# Substitutions in an antibody Fv modelled against a cupin domain-containing protein

The target was a cupin domain-containing protein from Alphaproteobacteria.

Target sequence: MNSSHPAGFAEAPAAAFRENGPATSPSAGTIVEGKRFRVRTLRLEPGEATMLETHLHRTEHWVVVEGTAKVTLGSQSRLVGEGEAALIPLGQRHRLENPGRMAVSLIAIETGPYLCDDDAFRHD

Starting Fv, with each chain numbered sequentially and its residues marked HC (heavy) or LC (light) to distinguish them from the target's: VH: EVQLQQSGPELVKPGASVKMSCKASGYDFTDSSMHWVKQKPGQGLEWIGYIVSKLDLLKYNEKFKGKATLTSDKSSSTAYMELSSLTSEDSAVYYCARRNSLDYWGQGTLVTVSA VL: DIVMTQSPATLSVTPGDRVSLSCRASQSVKKYLHWYRQKSHESPRLLIKYTSKLESGIPSRFSGSGSGSDFTLSINSVEPEDVGVYYCQNNKSSPYTFGSGTKLEIK

The two are predicted to dock like this:
Amino acid sequence: MNSSHPAGFAEAPAAAFRENGPATSPSAGTIVEGKRFRVRTLRLEPGEATMLETHLHRTEHWVVVEGTAKVTLGSQSRLVGEGEAALIPLGQRHRLENPGRMAVSLIAIETGPYLCDDDAFRHD
Amino acid sequence: EVQLQQSGPELVKPGASVKMSCKASGYDFTDSSMHWVKQKPGQGLEWIGYIVSKLDLLKYNEKFKGKATLTSDKSSSTAYMELSSLTSEDSAVYYCARRNSLDYWGQGTLVTVSA
Amino acid sequence: DIVMTQSPATLSVTPGDRVSLSCRASQSVKKYLHWYRQKSHESPRLLIKYTSKLESGIPSRFSGSGSGSDFTLSINSVEPEDVGVYYCQNNKSSPYTFGSGTKLEIK
């Protein structure tokens, strides 16, 4: 056999409308990124959630700008509404969920020396 | 420079156990996951599990629970894997690899189980 | 378990060809998909992490694309040193399964 497998589909327009997250998890976009920080938007449709994760090289600050999010830190959960925020400490198990019927939007500020997705230890 | 140095080849009898090592250098061992991967001769790759020593976090492929035991020694920057109740199906090269992306791999430890 | 299906099983090419290797997951792995190359008698080597991020030290002729359950590794001009077996890996959920591999050969 002397053929190569072609690319699986025609190229779509720029990926601005493609999600990079899990099929059932939030979509994300980067607003700005530096050497030791990254500011992202996160959007959760009703019923979406992140995995339960820990990070060893970054801290996150989540500011809810639309809707109400359920934030789990360790074994405790609380609702975080519009204009409210949650700090995700280094080493803390955490999860972000949308238990409601409307989308949740938030700004995530990540700071630390290593902002790669390798720094995500999933407990699920 | 990141290096993962694994222990040498093992020839063992069925029913025995073997413990192999993976010594890390060139980075902070405690802040990264160490994964283990099996490759039988002429075959593909099979993920065994990982350990994150700083978090005391262990995760196993269910297939290897009871077969493989992952431990580490922070002071020597060494990860260990012990295989128990060996059978011919355990004959393989076993790799350690760093981080969730497996960005650095050890040279492999050949385990041969012979009757 | 998420099954990773790679195609073709073997790919024979001429130096300079553009090639694409397919990896398909049985359920979405989002961006959590890595590509490795294993040369004969060597350990695997990371090429592309998280779908499209080129690992340091890997030539720019390699690229990754896709999302969800369909992924492609592309080599835009194959060189003789690219001979080996290419594996994709699910890194979304345990167990972090590998594909069966695509063997790349120079004819």

All structures and effects on binding were computed from a model's assessment of the interface, and none was measured.

## HC p.Leu55Val and p.Asn100Met; LC p.Lys30Leu and p.Tyr96Glu

Together, these substitutions were predicted to destabilize the complex severely, leaving no reliable placement. In the starting design, HC Leu55 lay against Thr54, Leu56 and Phe121, while HC Asn100 hydrogen-bonded to the backbone of Asp118 and Ala120. Methionine cannot reproduce those side-chain bonds, a possible cause, although the changes were not separated.

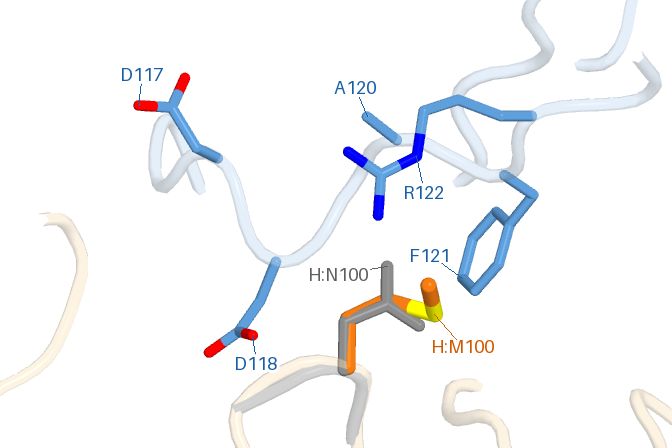
HC p.Asn100Met overlaid on the earlier pose near Asp118, Ala120 and Phe121, with the old side chain gray, the new orange and target residues blue. Each close-up shows one of several predicted models, with close polar atoms joined by dashes; a bond that most other predictions lack is treated as absent in the text.

## HC p.Asp31Ala; LC p.Tyr96Trp

Predicted binding was much stronger with this pair, which became the running best. In CDR-H1, HC Asp31 had touched His57 and bonded to it through the backbone; in the shifted pose, alanine met Leu56. LC Tyr96 had grazed Arg122, whereas tryptophan found no consistent partner. Removing a charge near Leu56 may have helped, but neither substitution could be credited alone.

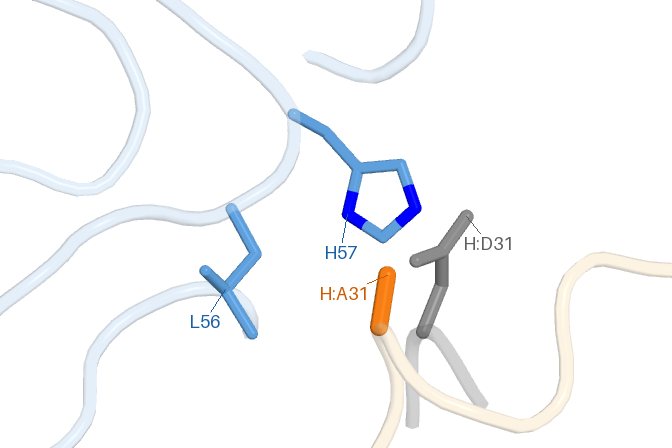
HC p.Asp31Ala with target Leu56 and His57.

## HC p.Leu55Trp and p.Arg99Phe; LC p.Tyr32His and p.Tyr50Arg

This design was far less likely to bind, by the model, and had no dependable pose. HC Arg99 had hydrogen-bonded to Tyr114, which phenylalanine's side chain cannot do, and LC Tyr50 had rested on Asp117 and Asp118. Tryptophan may also have crowded the patch that held HC Leu55.

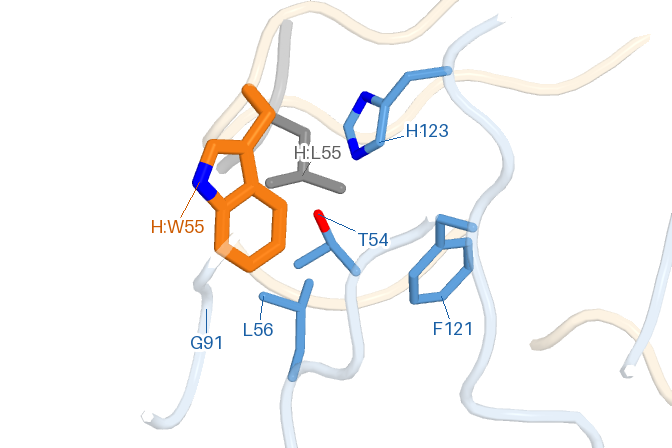
HC p.Leu55Trp overlaid on the earlier pose, with Thr54, Leu56 and Phe121.

## HC p.Ser33Leu

This CDR-H1 substitution alone was predicted to diminish binding sharply. Both serine and leucine contacted Phe121, but contacts elsewhere changed: LC Tyr32 reached Met51, while LC Lys30 left Thr24 and LC Lys49 left Cys116. The larger side chain may have been too bulky beside Phe121.

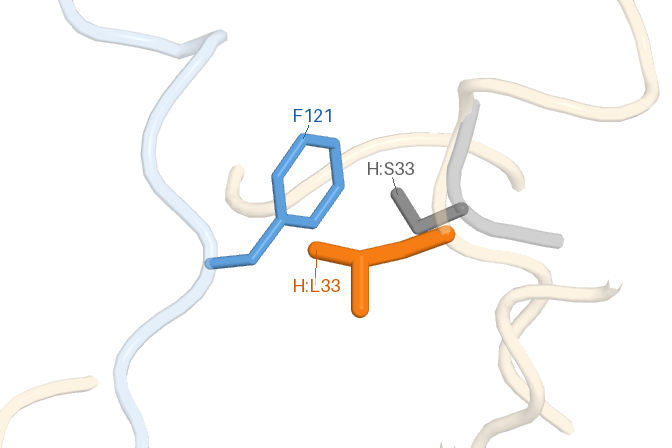
HC p.Ser33Leu beside target Phe121.

## LC p.Lys30Ser

Shortening this CDR-L1 residue left predicted affinity essentially unchanged, and the running best stood. Lysine had touched Thr24, whereas serine made no lasting contact, suggesting that this interaction contributed little.

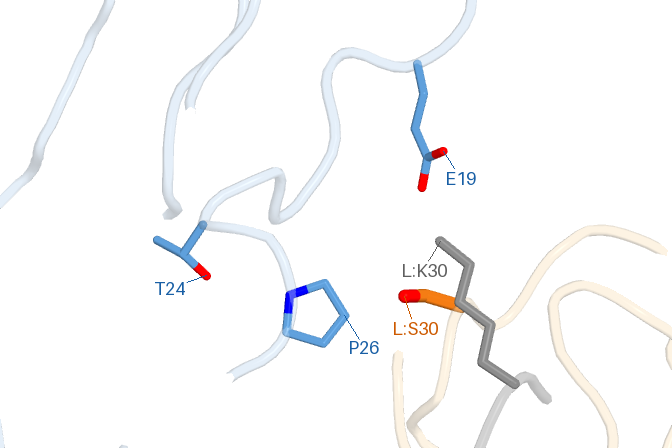
LC p.Lys30Ser with target Glu19, Thr24 and Pro26.

## LC p.Asn91Asp

An aspartate in CDR-L3 was predicted to boost binding, and this design became the running best. Asparagine had lacked a regular partner; aspartate brushed Arg122, perhaps drawn by its positive charge, though without a salt bridge. HC Lys59 also gained a hydrogen bond to the Arg122 backbone, and LC Tyr50 reached Cys116.

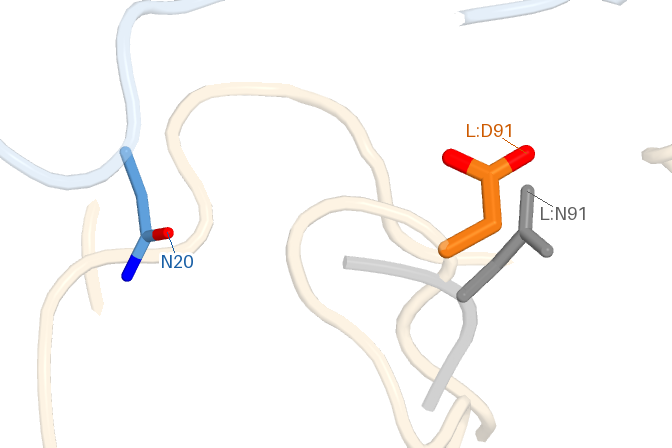
LC p.Asn91Asp with target Asn20.

## HC p.Tyr50Leu; LC p.Tyr50Glu

Replacing both tyrosines made predicted binding much weaker, and the model could not place the Fv with confidence. HC Tyr50 had only skimmed Arg122, but LC Tyr50 had covered Cys116, Asp117 and Asp118. A glutamate facing those aspartates would plausibly be repelled, although its effect was not isolated.

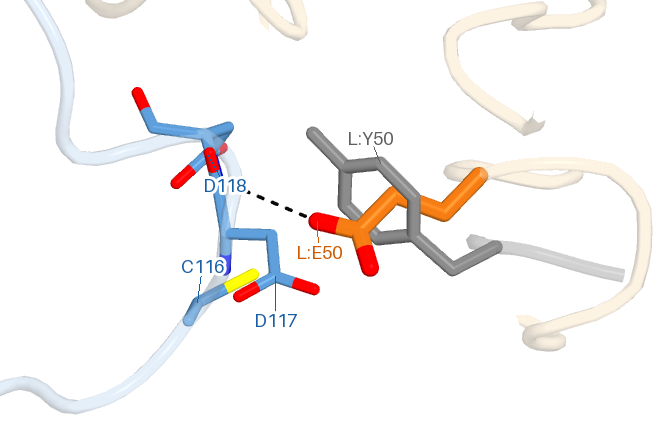
LC p.Tyr50Glu with target Cys116, Asp117 and Asp118.

## HC p.Tyr50Glu, p.Val52Ala, p.Leu55Lys and p.Asn100Gln

Predicted affinity was far lower with these heavy-chain substitutions. As the pose shifted, HC Glu50 met Phe121, while HC Ala52 and HC Lys55 loosened CDR-H2's hydrophobic hold on the target. HC Gln100 stayed against Asp118 but lost asparagine's hydrogen bonds. A new salt bridge from LC Asp91 to Arg122 apparently did not compensate.

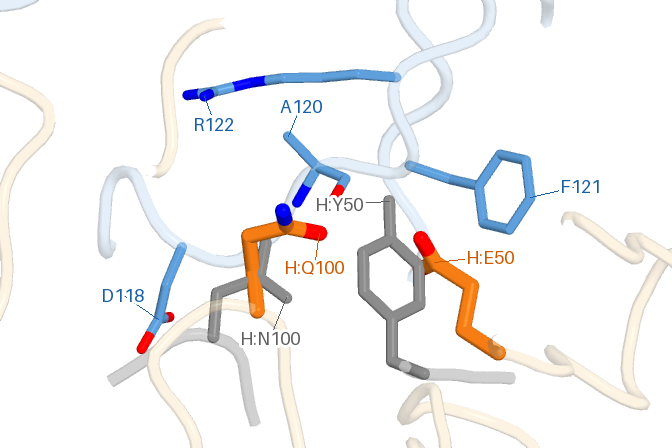
HC p.Asn100Gln and p.Tyr50Glu with target Asp118, Ala120, Phe121 and Arg122.

## HC p.Leu55Asp; LC p.Ser93Tyr

The pair was predicted to destabilize the complex markedly. LC Tyr93 reached Met51, where serine had made no stable contact, but the pose moved and HC Asp55 kept only a faint touch on Leu56, losing Thr54 and Phe121. A carboxylate was probably ill suited to this largely nonpolar patch.

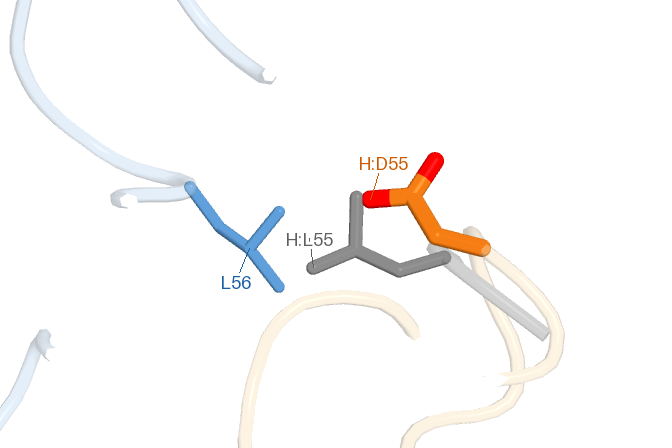
HC p.Leu55Asp near Leu56, with the earlier binder overlaid on the new pose.

## HC p.Ala31Gly, p.Leu55Arg and p.Leu57Lys; LC p.Asp91Asn

By the model, this combination was much less likely to bind. The Fv adopted a different pose, in which HC Arg55 and HC Lys57 formed salt bridges with Glu33 instead of contacting Phe121 as the leucines had. LC Asn91 bonded to His57. The new charge pairs seemed a poor exchange for the hydrophobic contacts.

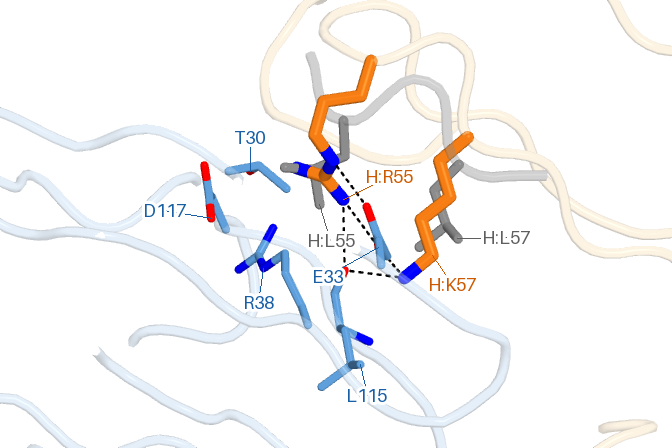
HC p.Leu55Arg and p.Leu57Lys near Glu33, Arg38 and Leu115, with the earlier binder overlaid on the new pose.

## HC p.Tyr50Glu

On its own, this CDR-H2 substitution gave much weaker predicted binding. Tyrosine had lightly touched Arg122, yet glutamate settled against Phe121 instead of pairing with the arginine. HC Ala31 and HC Lys54 lost Leu56, and HC Ser33 lost Phe121. Placing a charge against the aromatic ring may have been costly.

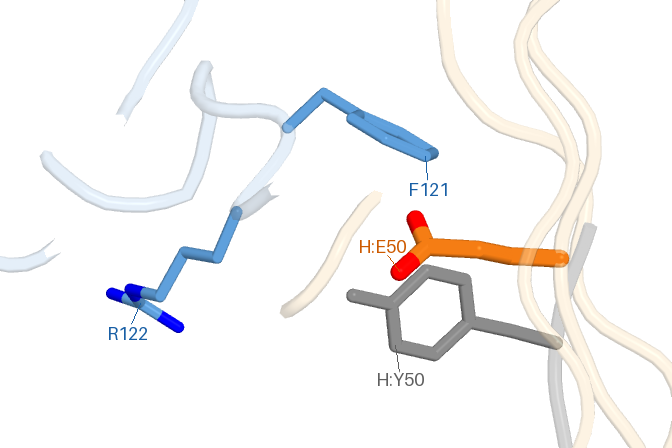
HC p.Tyr50Glu with target Phe121 and Arg122.

## HC p.Ser32Gly and p.Tyr50Thr; LC p.Lys30Thr and p.Tyr50Leu

These smaller side chains were jointly predicted to stabilize the complex, and all were carried into the running best. The pose shifted: HC Thr50 met Phe121, and LC Leu50 kept only Asp117 of tyrosine's partners. HC Gly32 and LC Thr30 remained marginal. HC Val52 gained Leu56, HC Leu57 gained His123 and HC Lys59 gained Phe121.

Those same gains had accompanied HC p.Tyr50Glu, so they could not alone explain the improvement. Uncharged threonine may have suited Phe121 better, but no substitution here was tested singly.

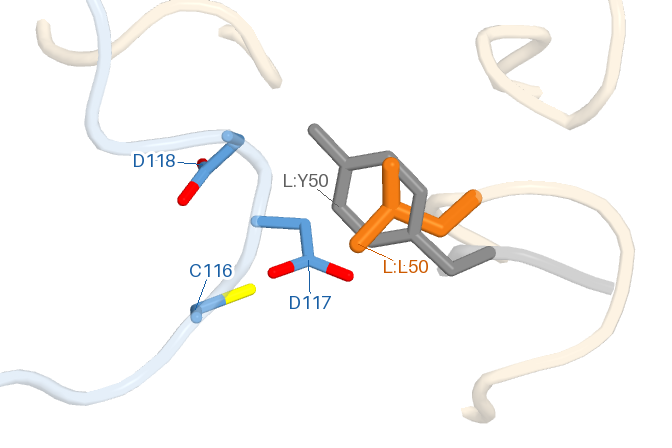
LC p.Tyr50Leu with target Cys116, Asp117 and Asp118.

## HC p.Leu57Ile, p.Arg99Asn and p.Asn100Lys; LC p.Lys92Arg

This set was predicted to diminish binding greatly, and no credible pose emerged. Every replaced residue had engaged the target: HC Leu57 at Phe121 and His123, HC Arg99 at Tyr114, HC Asn100 at Asp118 and Ala120, and LC Lys92 at Ala23. Disrupting CDR-H3 was a plausible but unconfirmed cause.

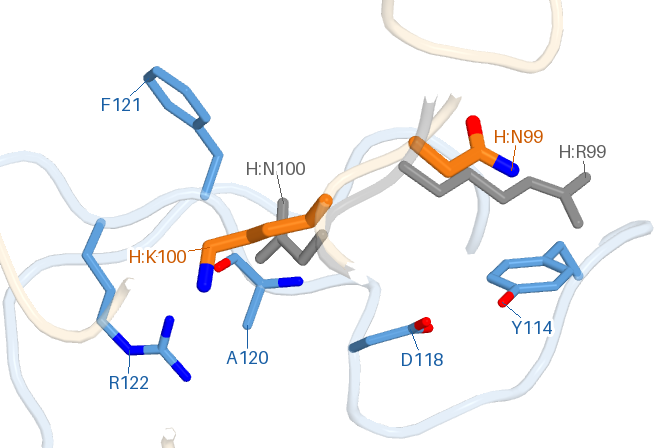
HC p.Asn100Lys and p.Arg99Asn with target Tyr114, Asp118 and Ala120.

## LC p.Ser94Tyr

Predicted binding stayed about the same with this CDR-L3 substitution, which was not retained. Serine had grazed Asp124; tyrosine lay against Arg122 and hydrogen-bonded to its backbone. HC Lys59 lost its own bond to that backbone, so gain and loss may have cancelled.

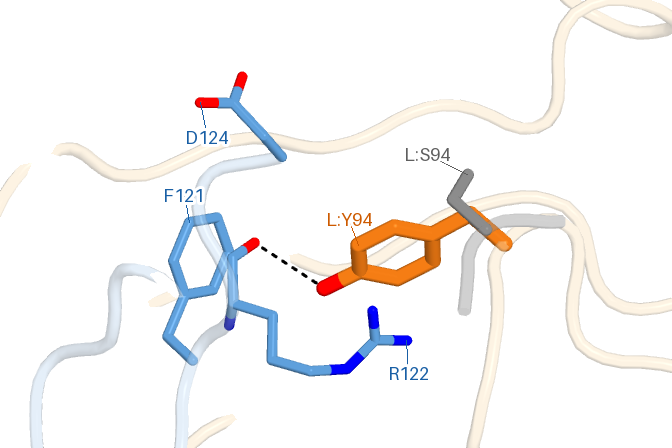
LC p.Ser94Tyr with target Phe121, Arg122 and Asp124.

## HC p.Lys59Asp; LC p.Lys31Arg

Together these gave much lower predicted affinity. LC Arg31 preserved lysine's salt bridge with Asp117. HC Asp59 remained against Phe121 but lacked the hydrogen bond to the Arg122 backbone, and HC Leu57 left His123 as the pose moved. Another acid beside Phe121 was the likelier culprit.

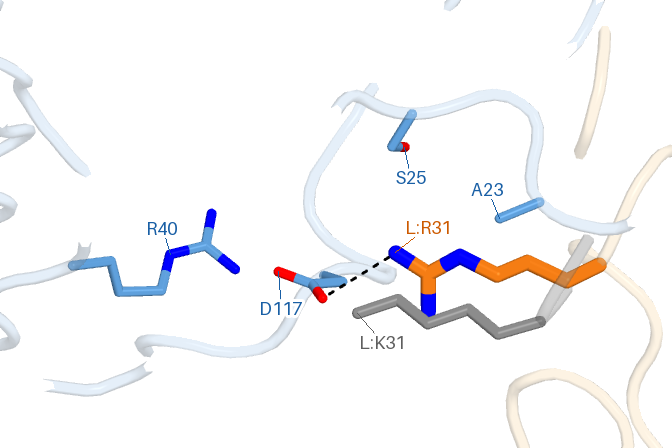
LC p.Lys31Arg with target Arg40 and Asp117.

## HC p.Ala31Leu; LC p.Leu50Tyr, p.Thr51Ala and p.Trp96Asp

The model rated this design far less likely to bind. HC Leu31 engaged His57 more closely than alanine had, and LC Tyr50 regained its bond to the Asp118 backbone, but HC Asn100 and HC Ser101 lost hydrogen bonds to Asp118. LC positions 51 and 96 had no persistent contact before or after. The contacts did not clearly account for so large a decline.

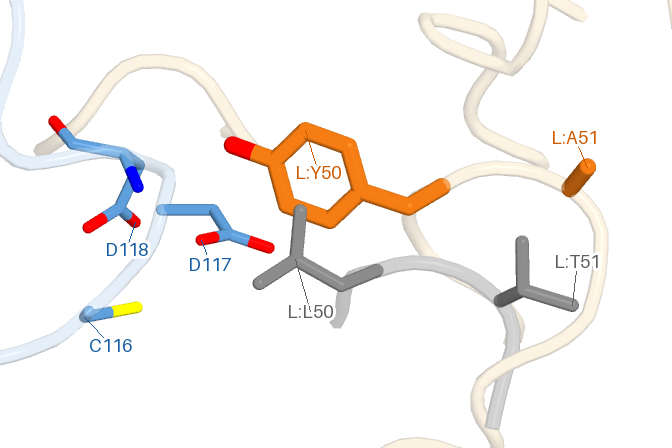
LC p.Leu50Tyr and p.Thr51Ala with target Cys116, Asp117 and Asp118.

## HC p.Gly32Phe, p.Leu55His and p.Asn100Lys; LC p.Lys92Leu

These substitutions were predicted to destabilize the complex considerably. HC Phe32 met His57, and HC His55 added Leu90 to leucine's contact with Gly91. However, HC Lys100 kept the bond to Ala120 while losing Asp118, and LC Leu92 traded a hydrogen bond to Ala23 for contact with Arg122. The added bulk apparently did not make up for the lost polar interactions.

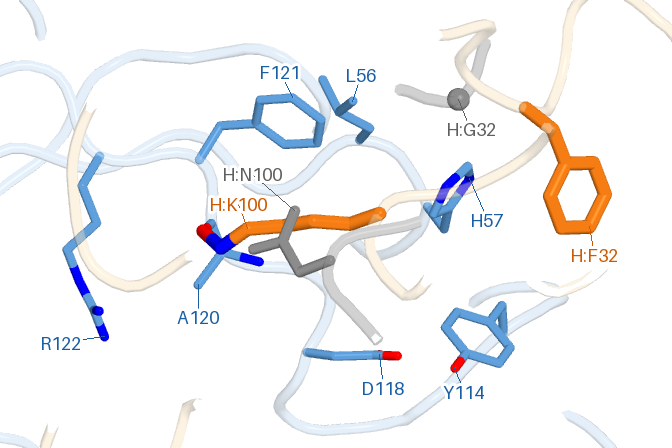
HC p.Asn100Lys and p.Gly32Phe with target His57, Asp118, Ala120 and Phe121.

## The resulting design and the target's preferences

The best design overall carried HC p.Asp31Ala, p.Ser32Gly and p.Tyr50Thr with LC p.Lys30Thr, p.Tyr50Leu, p.Asn91Asp and p.Tyr96Trp. Its interface was modelled with confidence, and its predicted binding was much stronger than that of the starting Fv.

Final sequence: VH: EVQLQQSGPELVKPGASVKMSCKASGYDFTAGSMHWVKQKPGQGLEWIGTIVSKLDLLKYNEKFKGKATLTSDKSSSTAYMELSSLTSEDSAVYYCARRNSLDYWGQGTLVTVSA VL: DIVMTQSPATLSVTPGDRVSLSCRASQSVTKYLHWYRQKSHESPRLLIKLTSKLESGIPSRFSGSGSGSDFTLSINSVEPEDVGVYYCQNDKSSPWTFGSGTKLEIK

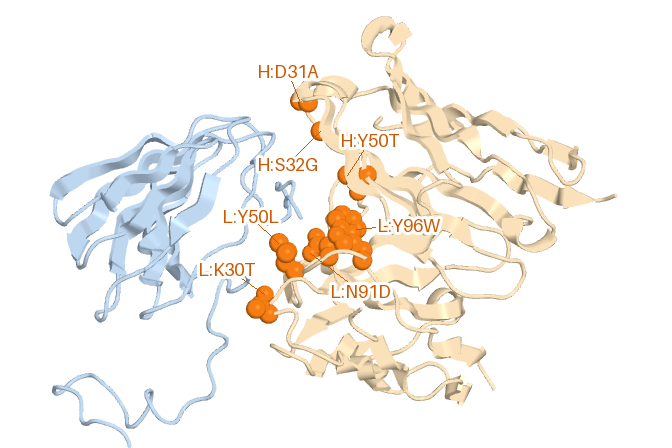
The final complex, with the target pale blue, the binder pale orange and side chains that differ from the start as orange spheres.

The predictions favored a binder centred on the target's C-terminal stretch, from Tyr114 to His123. Around Phe121, with Leu56 and His123 nearby, they favored compact, uncharged CDR-H2 side chains (HC Thr50, Val52 and Leu57), joined by HC Lys59 reaching the Arg122 backbone. Asp118 and Ala120 suited short hydrogen-bonding residues, HC Asn100 and Ser101, with HC Arg99 against Tyr114. A positive side chain at LC position 31 paired with Asp117, and aspartate was preferred to asparagine at LC position 91, near Arg122.

The clearest changes to avoid, each tested alone, were leucine at HC position 33 and glutamate at HC position 50, both beside Phe121. Every design that replaced HC Leu55, Arg99 or Asn100 also fared much worse, though always with other substitutions present. The predictions therefore favored keeping those residues, using small side chains in CDR-H1, and keeping acids away from Phe121 and the Asp117–Asp118 pair.